Client: The target is a Uma2 family endonuclease from Planctomycetia, with this sequence: MSTRTCTITTAEQLLNAPSDLGRCELVRGELVMMSPAKGRHGVVVVNIVHALHSFLKASRLGQVFDSSTGFLLSRDPDTVRSPDISFLNAERLKGQDLDAFLEGAPDLAVEVLSPSNTAAEMRDKMNEYFNAGCRVVWIVDPQHRSVVVHRPNAGPAILAEGDTLTEEELLPGFSLVVKEIFPPA

The starting minibinder is: NDDDDEIDDEDIEEKIEKLKKFMKEHKKLLSGVSKEAIDILLEAVPDITPESTITDIFAILKSRGVSSKEAATLAQLYYAFLQKNKKSQ

Backbone model:
Amino acid sequence: MSTRTCTITTAEQLLNAPSDLGRCELVRGELVMMSPAKGRHGVVVVNIVHALHSFLKASRLGQVFDSSTGFLLSRDPDTVRSPDISFLNAERLKGQDLDAFLEGAPDLAVEVLSPSNTAAEMRDKMNEYFNAGCRVVWIVDPQHRSVVVHRPNAGPAILAEGDTLTEEELLPGFSLVVKEIFPPA
Amino acid sequence: NDDDDEIDDEDIEEKIEKLKKFMKEHKKLLSGVSKEAIDILLEAVPDITPESTITDIFAILKSRGVSSKEAATLAQLYYAFLQKNKKSQ
């Protein structure tokens, strides 16, 4: 079967795709290829993952996932998104197959902006997350060194470098000073 | 004949008066915000549109020299003010 072209339109096809395909998402049945992130983006992701992971090792409230993790948000047509960072609480983690894409949206999705992102793209992605059951989205802006917290039933809240990021309903006791997210200006 | 371009100037002045009233009603939200930062916000009103996001407002204030902490506080307050005005329309 090495001579046949494989069309990837479903989550199962994407999961079983050749390892050399590269980073991609599936958006309503259409494959979207992604470029590697730049170093500043990578540092920001690592800093947030480190803070969440350190907290979760002690608290056991759930699991943090990195940017290579796929979430099956909807079917027919299929949408699989890979947030830069995600968190799934212990209750929702129950019954998930960690050797497949995770089912549903994470409880918390974190997106770190790059210069190529548009406001429309981020709004659409946030709506997909919320429609699939995500409870909170953090939009992290390395350019302005800020975090905007989005919730489905409230207006956005912006945090600057001197502020402390908390998430008491999902992550009681978690705190992260926003300045610690970003590498030196 | 009547040239009504002054409606735009009066709309800005009226918006500034409404904003000042809104700030007075929410004085606790301005704790730790300098008079200088508030003056900069007032001067920036013509540059902020009803479609401005909270990040747009934050960026405008920072570009005008407001500290990041004060800019976040003021952007939060002004965004709430914009939402209240949309509801009033």

Consultant: Every structure and binding outcome here is computed, with nothing measured.

Client: Binder Q76, in helix 4, hydrogen-bonds to the backbone of target P156 and I158 and rests against A157. Does Q76M raise, lower or preserve binding?

Consultant: It is predicted to lower it sharply, and no reliable bound arrangement emerges. Methionine is similar in length but lacks the amide, so it probably leaves those backbone groups without a partner.

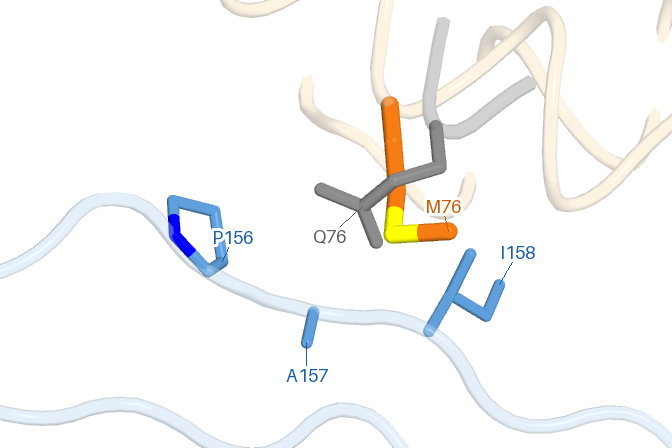
Q76M beside target P156, A157 and I158, with the old side chain gray, the new one orange and target residues blue. Dashes in these pictures mark polar contacts in a single prediction; the text follows the consensus of the predictions, so the two can differ.

Client: Binder S63, in helix 3, has no consistent target contact. Can you tell me whether S63D improves or worsens binding?

Consultant: It improves predicted binding and becomes the running best. D63 hydrogen-bonds to and leans against target H144, a loop residue. The carboxylate plausibly reaches a partner that serine cannot, outweighing the loss of a salt bridge between binder K69 and target D163.

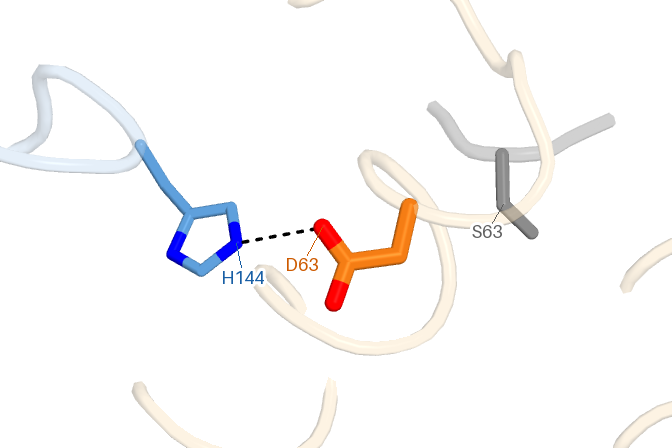
S63D beside target H144.

Client: Binder D63 now holds target H144, while K69, in helix 4, has no lasting contact. Does D63G+K69F weaken binding?

Consultant: Yes, greatly in the prediction, with no dependable placement on the target. Glycine gives up the H144 bond and may loosen the helix, while phenylalanine replaces a charge with a greasy ring. Either could be responsible.

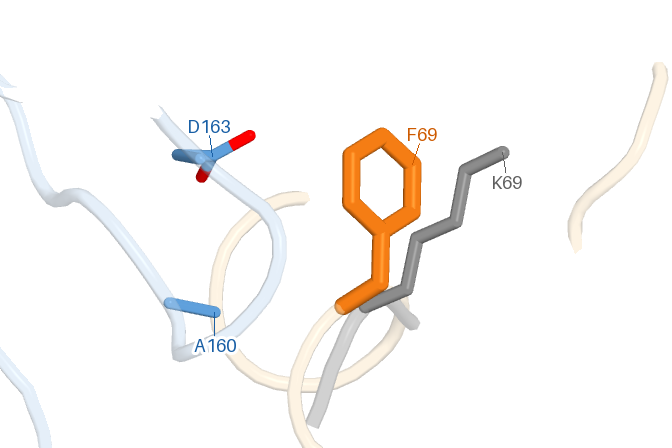
K69F, overlaid on the earlier pose, near target A160 and D163.

Client: Binder F58, in helix 3, lies against target H144, S146, I158 and A160, and Y79, in helix 4, against P156. Would F58I+Y79M raise, lower or preserve binding?

Consultant: Modelled binding falls steeply, and the binding position becomes uncertain. Losing two aromatic rings probably removes much packing surface, though this variant cannot apportion the damage.

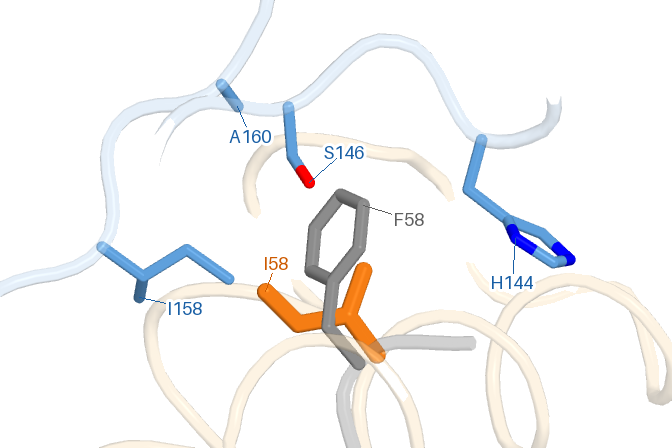
F58I, overlaid on the earlier pose, with target H144, S146, I158 and A160.

Client: Neither binder E10, in a loop, nor S88, in helix 4, keeps any target contact. Is E10D+S88K an improvement or a setback?

Consultant: Neither; it looks neutral in the prediction, so the running best stands. Both new residues also stay off the interface, which probably explains the indifference.

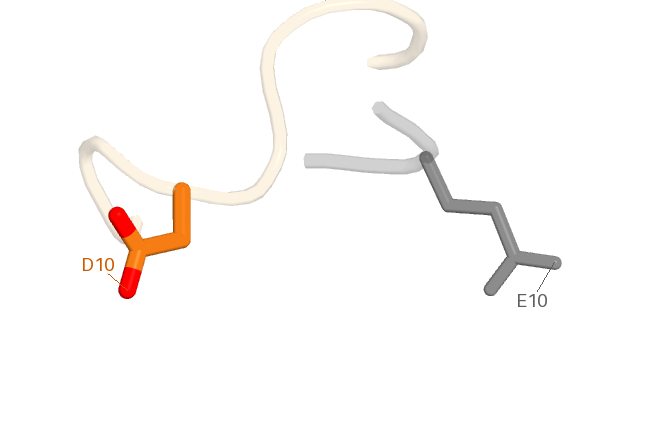
E10D, with the old binder overlaid on the new pose and no target residue near enough to draw.

Client: Binder Q76 still bonds to the backbone of target P156 and I158. Does Q76Y weaken binding?

Consultant: Yes, a large loss is predicted, with no convincing docked structure. Tyrosine can hydrogen-bond, but its hydroxyl sits beyond a bulky ring and is unlikely to reproduce the geometry of glutamine's amide.

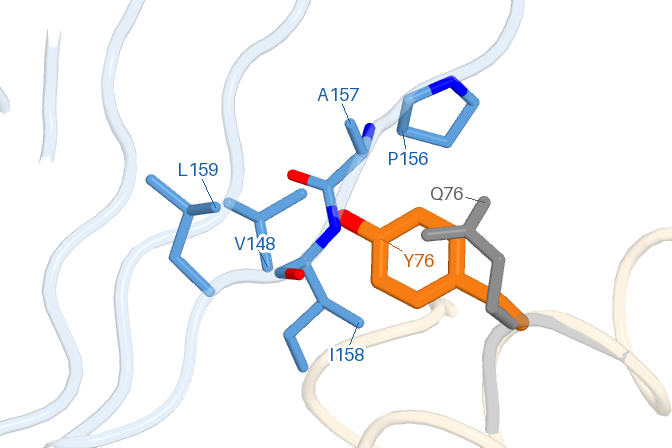
Q76Y, overlaid on the earlier pose, with target V148 and P156 through L159.

Client: Binder D56, in helix 3, only grazes target A119, while F58 covers H144, S146, I158 and A160. Tell me whether D56N+F58Q raises, lowers or preserves binding.

Consultant: It is expected to lower it severely, and the binder finds no trustworthy position. I suspect F58Q, which swaps a well-packed ring for a polar side chain, but the two changes are not separated here.

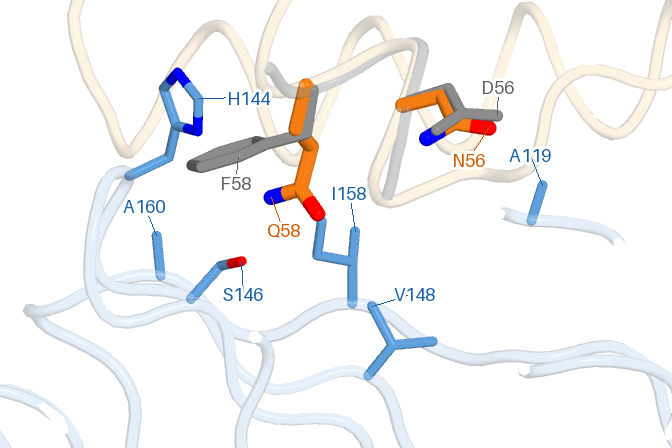
D56N+F58Q, overlaid on the earlier pose, with target A119, H144, S146, V148, I158 and A160.

Client: Binder D56 has that glancing contact with target A119, and Q83, in helix 4, has no regular partner. Does D56N+Q83E improve or worsen binding?

Consultant: It improves computed binding, and both substitutions join the running best. N56 still just brushes A119 and E83 gains no stable partner, so the contacts explain nothing and neither substitution can take the credit. Since N56 is tolerated here, F58Q looks the likelier culprit in the previous variant.

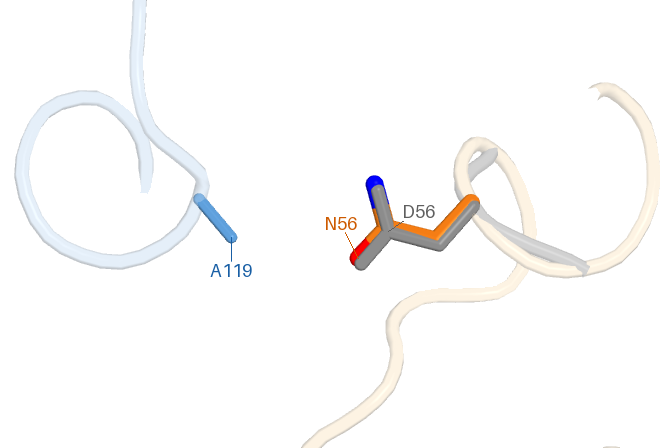
D56N beside target A119.

Client: Binder A59, in helix 3, sits against target H144, and S68, in helix 4, skims A160 and E161. Does A59V+S68N weaken binding?

Consultant: Yes, heavily by prediction, leaving the complex poorly defined. Branched valine may crowd H144 and is less suited to a helix than alanine, but S68N could also contribute.

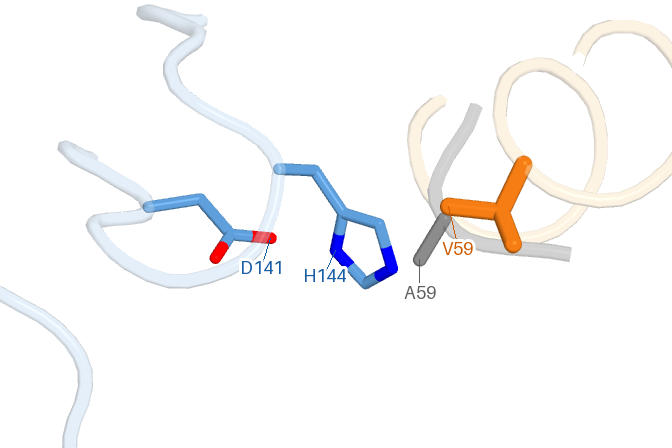
A59V near target D141 and H144.

Client: Take binder Q76, with its bonds to the backbone of target P156 and I158. Will Q76E raise, lower or preserve binding?

Consultant: The prediction is much lower binding. E76 lies against I158 and keeps that backbone bond, but loses the one to P156. Glutamate has nearly glutamine's shape, yet normally cannot donate a hydrogen bond to a carbonyl. With the methionine and tyrosine results, this suggests the site needs a precisely placed amide that both donates and accepts.

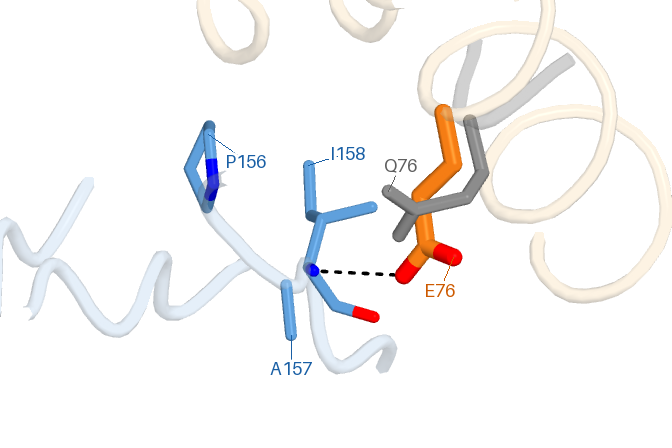
Q76E beside target P156, A157 and I158.

Client: Binder F58 spans target H144, S146, I158 and A160. Can you say whether F58I alone improves or worsens binding?

Consultant: It worsens predicted binding drastically, with no credible bound pose, so this substitution does harm even without Y79M. Hydrophobicity alone seems insufficient: the patch probably needs a broad, flat ring, which neither isoleucine nor glutamine supplies.

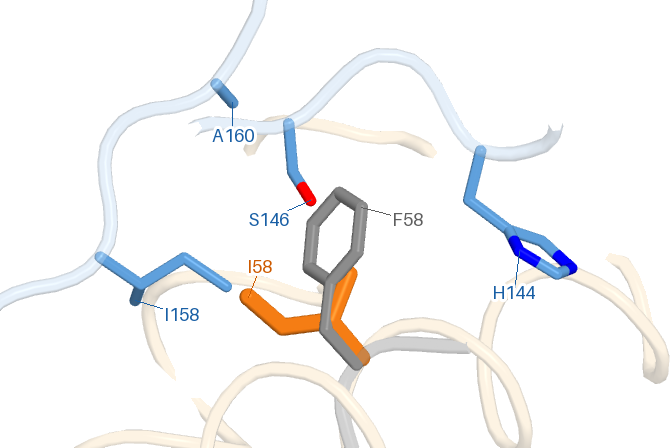
F58I alone, overlaid on the earlier pose, with target H144, S146, I158 and A160.

Client: Binder K62, in helix 3, hydrogen-bonds to the backbone of target H144. Does K62H weaken binding?

Consultant: Yes, the computed drop is large. H62 rests on H144, but the backbone bond disappears. Lysine's long, flexible chain likely delivers a donor where the shorter ring cannot.

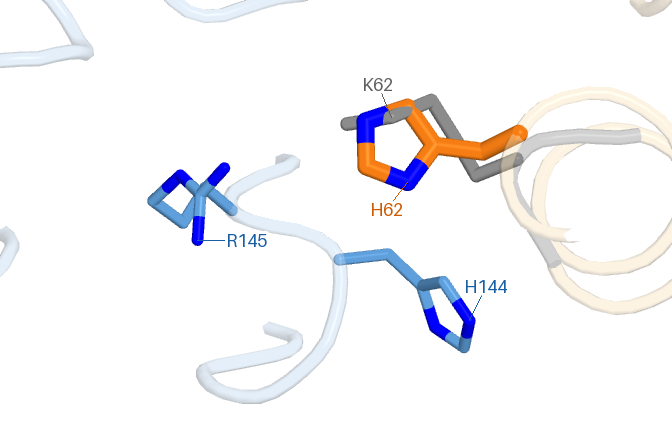
K62H near target H144 and R145.

Client: Binder Y79 leans on target P156. Is binding raised, lowered or preserved by Y79V?

Consultant: It is lowered substantially in the prediction, although V79 still touches P156. Aromatic rings stack well against proline, and valine probably covers too little of this loop residue to compensate.

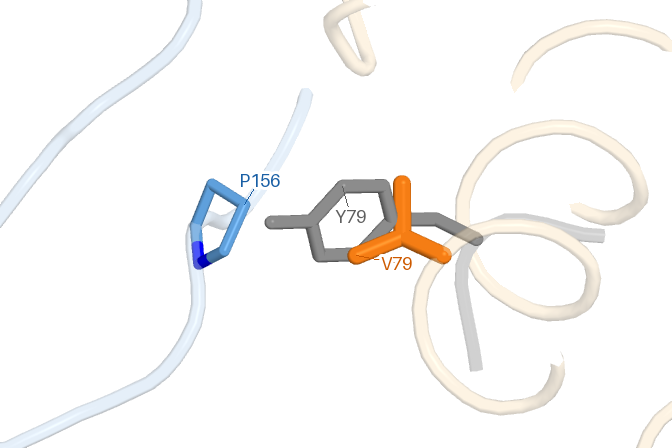
Y79V beside target P156.

Client: Binder I54, in helix 3, nestles against target V148, P156 and I158. Would I54W improve or worsen binding?

Consultant: It is predicted to worsen it considerably, and no well-supported complex forms. Tryptophan is probably too large for this hydrophobic spot and keeps the surfaces apart.

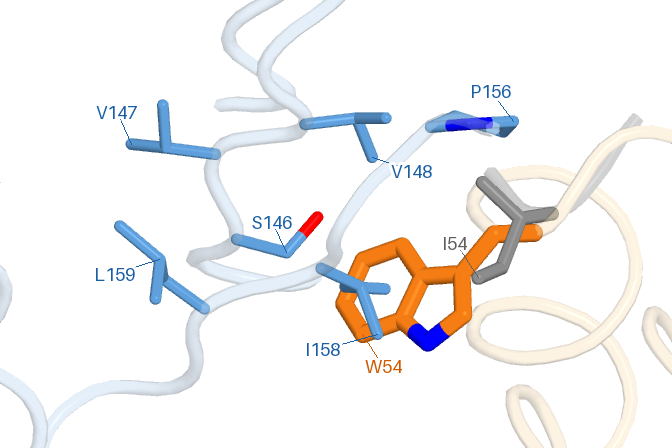
I54W, overlaid on the earlier pose, with target S146, V147, V148, P156, I158 and L159.

Client: With binder I54 against those same target residues, V148, P156 and I158, does I54P weaken binding?

Consultant: No, it strengthens predicted binding and becomes the running best. P54 keeps those contacts and adds target H150. Proline often disrupts helices, but here its compact, nonpolar ring seems to fit snugly against the target's strands, consistent with tryptophan being too bulky.

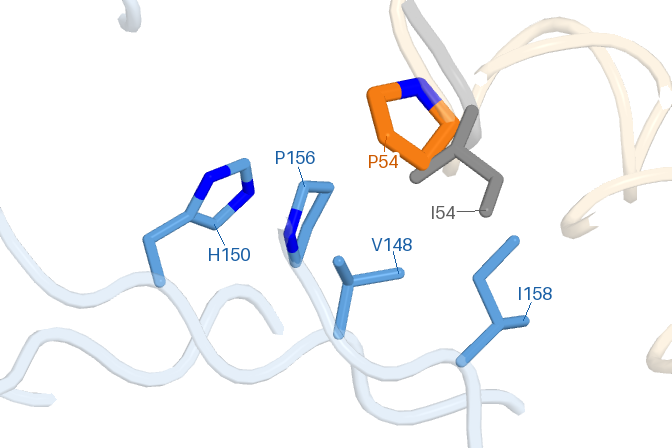
I54P with target V148, H150, P156 and I158.

Client: Binder T55, in helix 3, rests against target D141. Indicate whether T55E raises, lowers or preserves binding.

Consultant: It roughly preserves modelled binding, so T55 stays. E55 trades D141 for packing against target I139 and V148 and a hydrogen bond to H150. Those gains may be offset by the cost of partly burying a charge.

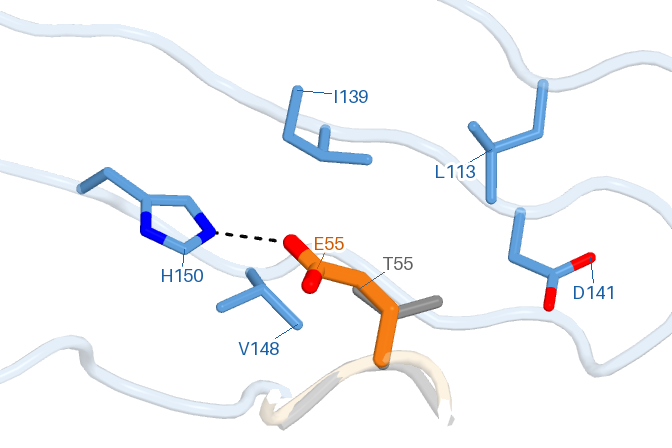
T55E with target L113, I139, D141, V148 and H150.

Client: Which design is best overall?

Consultant: The one carrying I54P+D56N+S63D+Q83E. Its interface is confidently modelled, and it is predicted to bind far better than the start: NDDDDEIDDEDIEEKIEKLKKFMKEHKKLLSGVSKEAIDILLEAVPDITPESTPTNIFAILKDRGVSSKEAATLAQLYYAFLEKNKKSQ

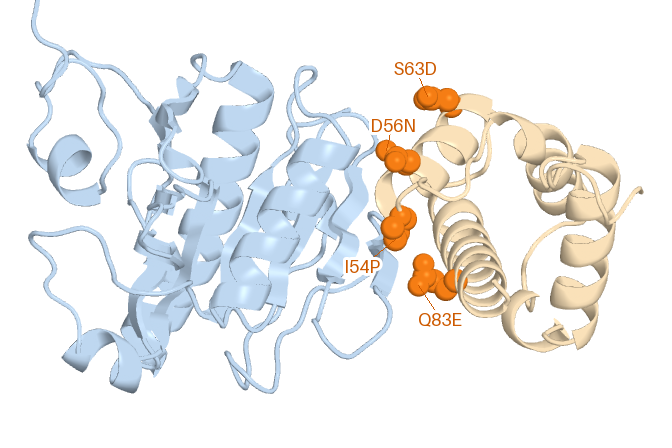
The whole final complex, with the target pale blue, the binder pale orange and side chains that differ from the start as orange spheres.

Client: What does this target want from a binder?

Consultant: The predictions favor helices 3 and 4 covering the target's strand residues S146, V148, H150 and I158 and the loop residues H144 and P156. For packing, they favor compact proline at binder position 54, a phenylalanine ring at 58 and tyrosine at 79 over P156. For hydrogen bonds, they favor glutamine at 76 against the backbone of P156 and I158, and aspartate at 63 against H144. Lysine at 62 is also worth keeping, although its backbone bond is not evident in the final model. Alanine is the safer choice at 59, on evidence from a paired change only, and 55 accepts threonine or glutamate. N56 and E83 help as a pair, for unclear reasons.

The predictions argue against great bulk at 54, trading the rings at 58 or 79 for smaller aliphatic side chains, histidine at 62, and replacing the amide at 76, even with a near match in shape.